Scientist: The target is a putative lipoprotein from Enterobacteriaceae, possibly just one domain of it. The site is a mostly helical surface that includes F45, T46, L49 and F95, flanked by loops and a strand carrying F65. The binder is an 88-residue minibinder with two main helices.

Target sequence: MQADAAHSALKQSDDLKPVFDQAFTKVVTTPADALQPLIPAAQTFTQQLVMVGDYIAQQGTQVSFVANGIQFPTSQQASEYNKLIAPLPAQHQAFNQAWTTAVTATQ

Starting binder: QYYVSFSPEGEAKKDYKESLGELISRLKKAVKALDEALKKLDDEDDEDDDDVDDMIALARAILEILRELQDLVEEILSILMGGDYKDN

Here is the predicted structure of the unmutated complex.
């Protein structure tokens, strides 16, 4: 189905255009209202997690998982890691709040 | 030892590094799938040549990807921050 054909049908019948506009508003509003706060929160949070994971992988064998955490050989490497994980608690809370809202809206 | 993190008692040290790598790879794939689905949703709005049922199905697919992301991020945080962190 081509967009030109759908638009031509709307132009040929002014009475039908409001019906199509209402249908698109219903589809966008219903799924978009549930998704709009969730998507950017998920993107922000998951992108930060990828950066953390990539940083750990980039250190290779220098990183050790030890009894009380992750150990780096220098304070500079640990400081960079701590900067990367610092926003995670707030991002996690924002994602969970948005998730709960979306689940409630779709149920 | 410059930060506090959950650490399983010795038995899982190398397993955690390998598990984290696998989880991050799965996370990247799910993020890519989300980005592709969002682009498809935006393209369908612009062209207006697909029916309403296709747009609803795409929105539901995006929600399923987001559910998978939620599960992945909880497992990743459990490794990075320890299990007690996710209770807060």
């Amino acid at each position: 189905m081509q967009a030109d054909a759908a638009h031509s049908a709307l132009k040929q019948s002014d009475d039908l255009k409001p019906v199509f506009d209402q249908a698109f508003t219903k589809v966008v509003t219903t799924p978009a209202d549930a998704l709009q706060p969730l998507i950017p929160a998920a993107q922000t949070f998951t992108q930060q997690l990828v950066m953390v994971g990539d940083y750990i992988a980039q250190q290779g064998t220098q990183v050790s998982f030890v009894a009380n955490g992750i150990q780096f050989p220098t304070s500079q490497q640990a400081s960079e890691y701590n900067k990367l994980i610092a926003p995670l608690p707030a991002q996690h809370q924002a994602f969970n709040q948005a998730w709960t809202t979306a689940v409630t809206a779709t149920q | 030892q410059y930060y506090v993190s959950f650490s399983p008692e010795g038995e899982a040290k190398k397993d955690y590094k390998e598990s984290l790598g696998e989880l991050i790879s799965r996370l990247k794939k799910a993020v890519k799938a989300l980005d592709e689905a969002l682009k498809k949703l935006d393209d369908e709005d612009d062209e207006d040549d697909d029916d309403v049922d296709d747009m609803i199905a795409l929105a539901r697919a995006i929600l399923e990807i987001l559910r998978e992301l939620q599960d992945l991020v909880e497992e990743i945080l459990s490794i990075l921050m320890g299990g007690d962190y996710k209770d807060n």

Colleague: Every structure here is a model, and any effect on binding is computed, not measured. Each variant is compared with the incumbent, the best design so far.

Scientist: What does Y3I+L66V do?

Colleague: It is expected to hurt. In the binder's opening loop, Y3 grazes the target from N68 to Q71, whereas isoleucine brushes only Q71. On the second helix, V66 keeps the leucine's contacts with target L38 and W99 and adds L35, but the binder settles differently and its L20 leaves target I56. Neither mutation can be blamed alone.

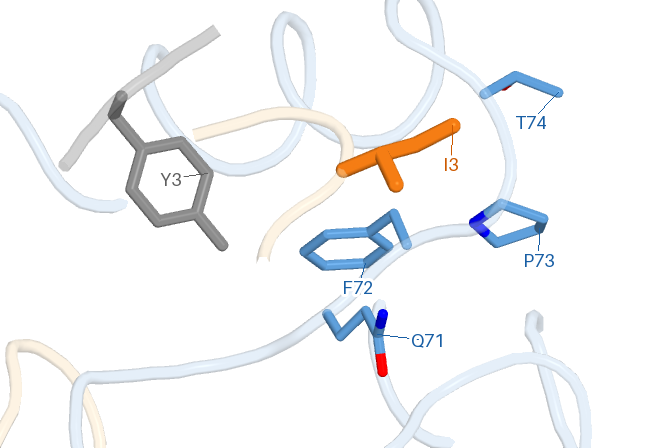
Y3I near target Q71, F72, P73 and T74, with the old binder overlaid on the new pose, the old side chain gray, the new one orange and target residues blue. In every panel, a dashed line is a polar contact in that particular model; the text goes by what most predictions agree on, which may be fewer bonds.

Scientist: And K17E+I24V, both on the first helix?

Colleague: A large predicted loss. Binder K17 donates a hydrogen bond to the backbone of target G60, which glutamate cannot do, though it still meets F65. V24 retains the isoleucine's contact with target G53. The charge reversal is a plausible cause, but it is not tested separately.

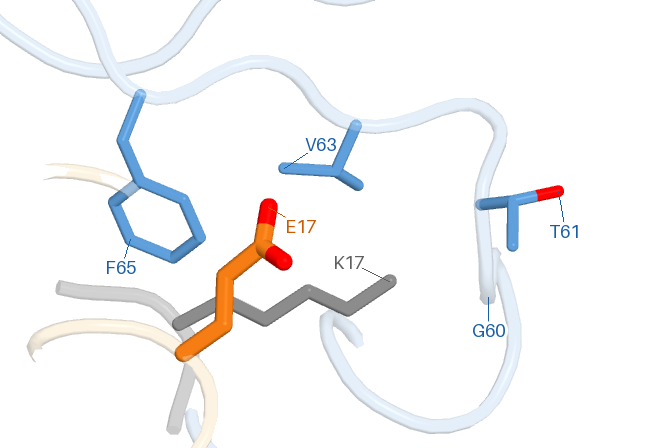
K17E beside target G60, T61, V63 and F65.

Scientist: How about K13S, in the opening loop?

Colleague: No change is predicted, so the starting design remains the incumbent. Lysine lies against target F65 and V66, while the shorter serine reaches only F65. The V66 contact looks dispensable.

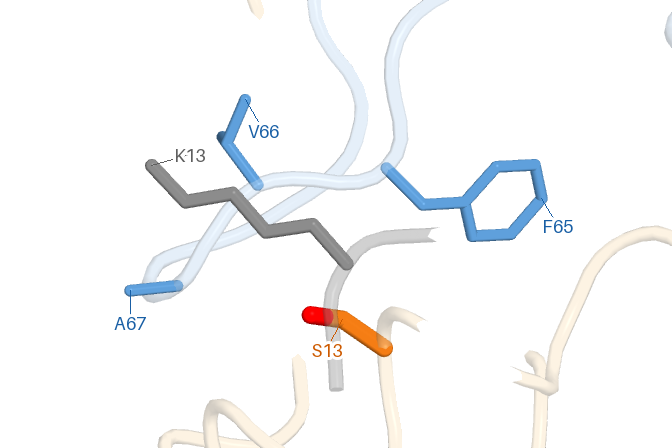
K13S beside target F65, V66 and A67.

Scientist: What about V73Y, on the second helix?

Colleague: That is expected to enhance affinity, and it becomes the incumbent. Valine sits against target F45, L49 and F95. Tyrosine keeps all three, reaches T46, and forms hydrogen bonds with T46 and the backbone of A42, as the binder adjusts its position. The ring probably fills this hydrophobic patch better while its hydroxyl finds polar partners.

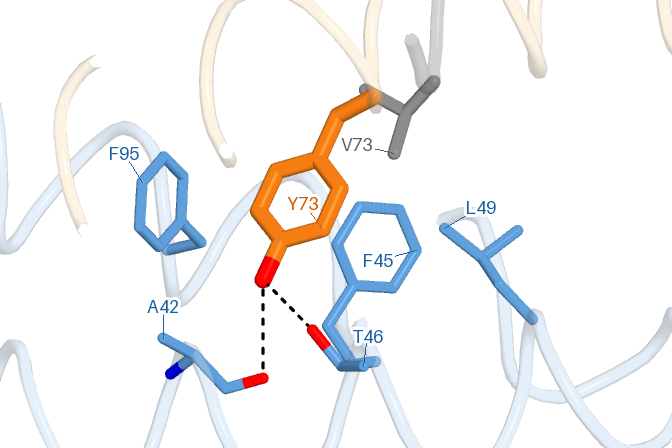
V73Y among target A42, F45, T46, L49 and F95.

Scientist: With Y73 in place, what does I56A do?

Colleague: It is level with the incumbent by the score. On the second helix, the isoleucine rests against target K26, and alanine meets V27 instead. Bulk seems unnecessary there.

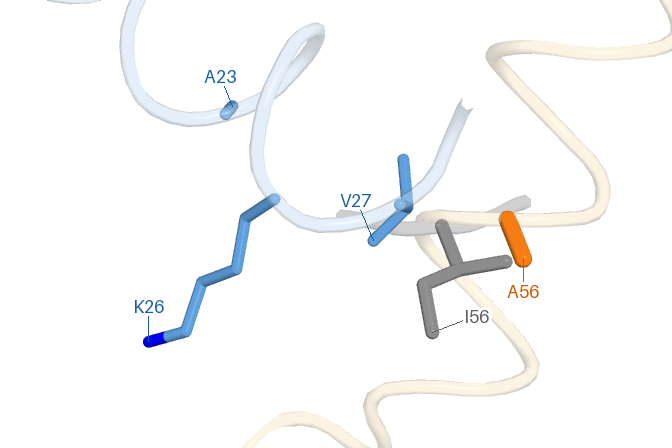
I56A near target A23, K26 and V27.

Scientist: And L27A, on the first helix?

Colleague: Expected affinity is essentially unchanged. Leucine covers target T46, L49 and V50, while alanine only skims T46. As the binder repositions, its I24 picks up L49 and its K28 picks up T46, although K28 loses a salt bridge to target D54. These neighbours may compensate for the missing leucine.

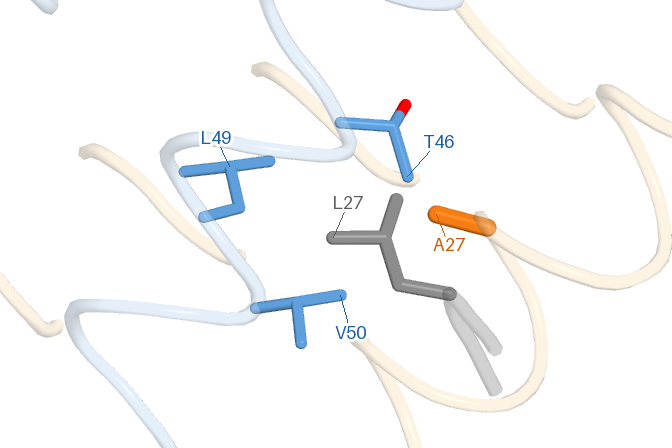
L27A facing target T46, L49 and V50.

Scientist: What comes of S7W?

Colleague: Neither a gain nor a loss is predicted. This loop serine lightly brushes target A67 and N68, and tryptophan brushes only A67. The large ring apparently finds nowhere to bury itself.

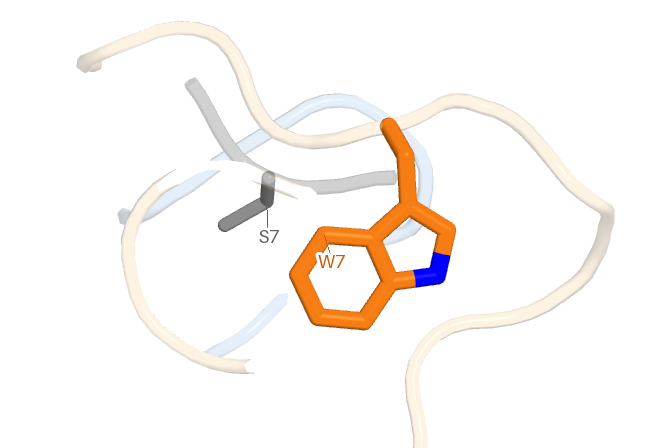
S7W with the old binder overlaid on the new pose and no target residue near enough to draw.

Scientist: And Y2G, in the same loop?

Colleague: It scores about the same. Binder Y2 makes a main-chain hydrogen bond with target F72 and touches T74, S75 and A78, whereas glycine holds no lasting contact. That suggests this end of the binder contributes little.

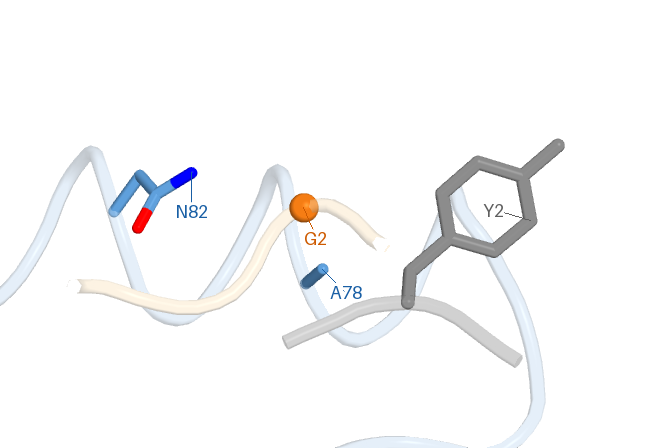
Y2G near target A78 and N82, with the old binder overlaid on the new pose.

Scientist: How does I56V fare?

Colleague: The prediction stays flat. Valine preserves the isoleucine's contact with target K26 and adds A23. Together with the alanine result, this points to a tolerant position.

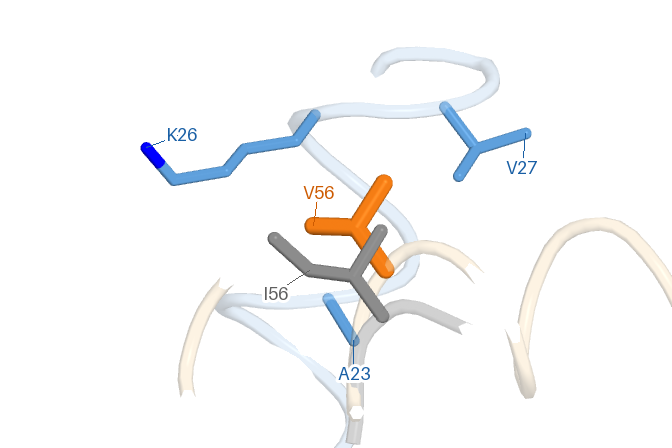
I56V near target A23, K26 and V27.

Scientist: What about Y3F?

Colleague: It is not expected to matter. Removing the hydroxyl from this loop residue trades contact with target Q71 for glancing contacts with I70 and A78, so the hydroxyl seems unimportant.

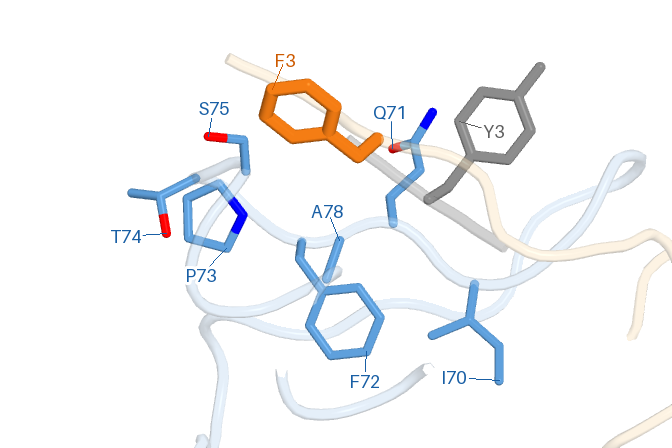
Y3F near target I70, Q71, F72, P73, T74, S75 and A78.

Scientist: And D45S+L66M?

Colleague: The pair ties with the incumbent by the score. On the first helix, D45 grazes target L16, while serine meets Q2. Binder L66 touches target L38, and the flexible methionine extends to I39, A42 and W99 as well. But the binder moves, and its L41 and A59 lose contacts, so the changes may cancel out.

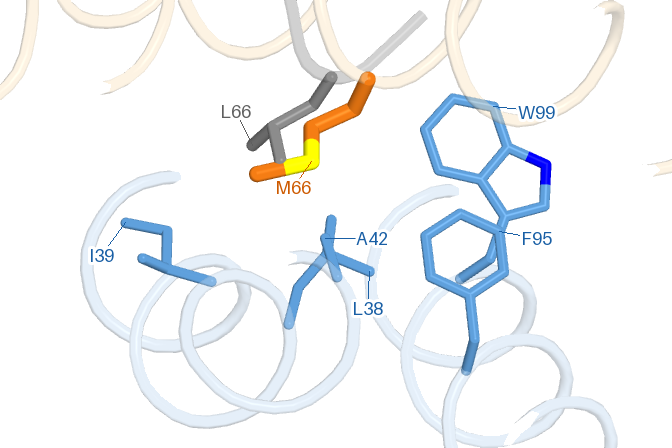
L66M among target L38, I39, A42, F95 and W99.

Scientist: What happens with D35N, on the first helix?

Colleague: No appreciable effect is predicted, despite some movement of the binder. Aspartate and asparagine both form a hydrogen bond with target Q43, which needs no charged partner. The Y73 design is still the incumbent.

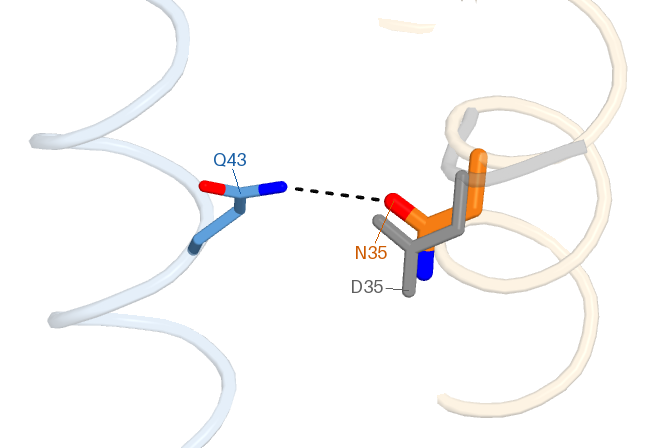
D35N beside target Q43.

Scientist: How about L27R+L63F?

Colleague: That is expected to reduce affinity sharply. In the incumbent, L27 lies on target T46, L49 and V50, and L63, on the second helix, meets target F24, V27, V28 and L35. The variant cannot be placed reliably, so its contacts are unknown. A charge on a hydrophobic surface or crowding by the new ring could be responsible.

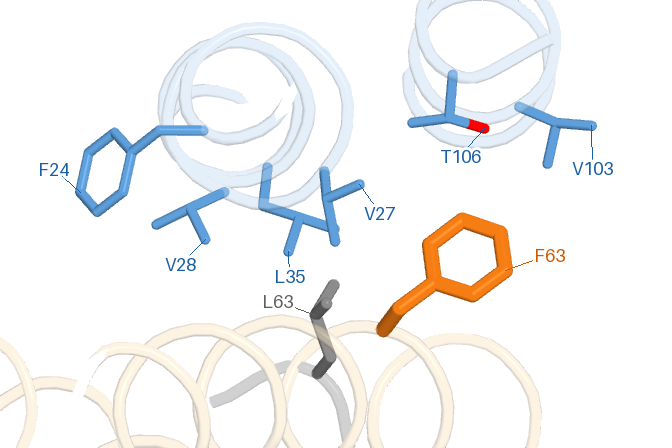
L63F with target F24, V27, V28, L35, V103 and T106.

Scientist: And Y73K?

Colleague: It is inferior by the score. Lysine still touches target F45 and F95, but gives up L49 and the hydrogen bonds to A42 and T46. It bonds to target H92 and N96 instead, with the binder displaced. A thin, charged side chain probably suits this patch less well than the ring.

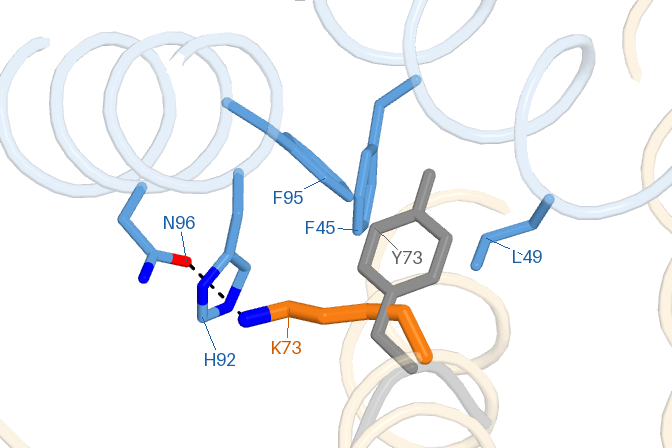
Y73K among target F45, L49, H92, F95 and N96, with the old binder overlaid on the new pose.

Scientist: What does L27W+D87G do?

Colleague: It is expected to hurt badly. Position 87, in the binder's tail, has no persistent target contact as either residue. W27 keeps target T46 and L49, loses V50, reaches A42 and F45, and forms a hydrogen bond with T46. Those are largely the partners of binder Y73, which now bonds to target H92 in a rearranged complex. The two rings may compete for space, though the tryptophan is not tested alone.

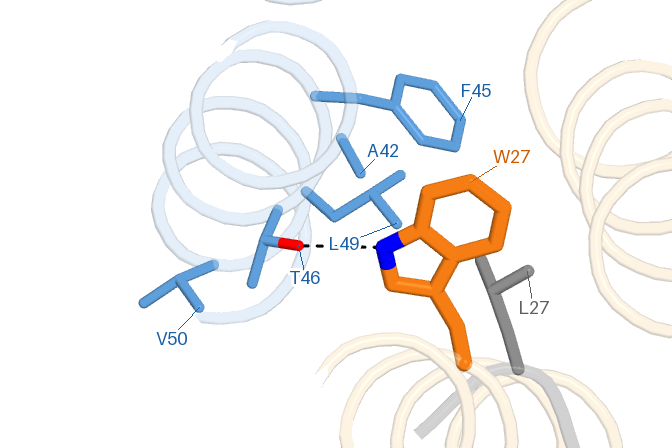
L27W against target A42, F45, T46, L49 and V50.

Scientist: And K17R+V31L, on the first helix?

Colleague: A predicted gain, making it the incumbent. K17 has hydrogen bonds to the backbone of target G60 and V63 and touches F65. Arginine shows neither bond but spreads across G60, T61, V63 and F65. L31 keeps the valine's contact with target T46 and adds Q43. Broader coverage may explain the gain, but the credit cannot be divided.

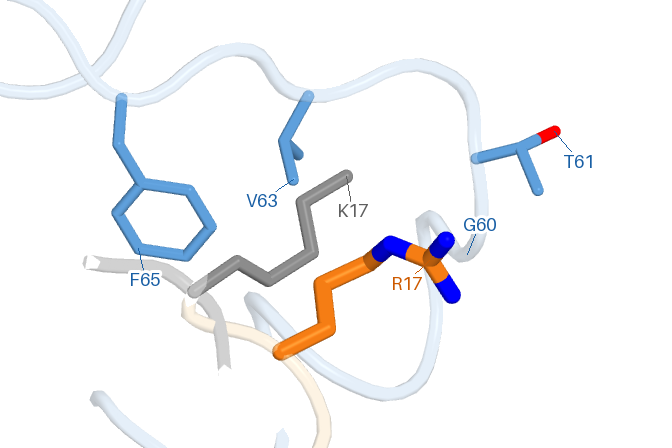
K17R beside target G60, T61, V63 and F65.

Scientist: Which design is best overall?

Colleague: The one carrying K17R+V31L+V73Y. It is superior to the start by the score, and its interface is modelled with confidence.

Final binder: QYYVSFSPEGEAKKDYRESLGELISRLKKALKALDEALKKLDDEDDEDDDDVDDMIALARAILEILRELQDLYEEILSILMGGDYKDN

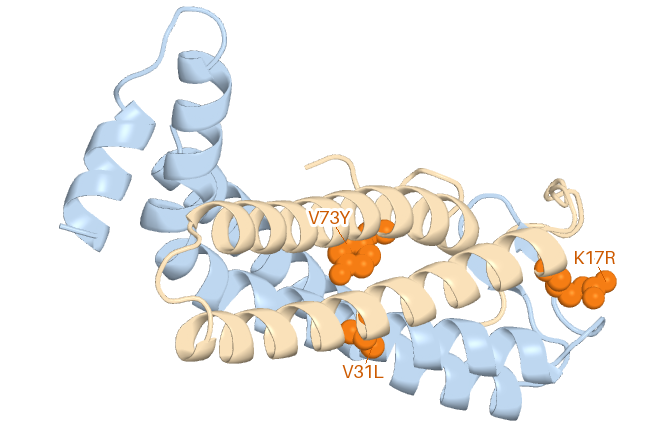
The final complex, with the target pale blue, the binder pale orange and side chains that differ from the start as orange spheres.

Scientist: So what does this target want from a binder?

Colleague: The predictions most clearly favor tyrosine at binder position 73, over valine or lysine, with its ring against target F45, L49 and F95 and hydrogen bonds to A42 and T46. They also favor a long, positive side chain at 17 by the target's G60 loop and F65, with leucine at 31 against Q43 and T46, though that evidence comes from paired mutations. Binder L20, I24, L66 and L77 supply surrounding hydrophobic contact, and K28 pairs with target D54.

Binder positions 2, 7, 13, 35 and 56 tolerate the substitutions tried, and 27 accepts leucine or alanine. The predictions argue against arginine or tryptophan at 27, glutamate at 17 and the Y3I+L66V pair, with the caution that each of these comes from a double mutant.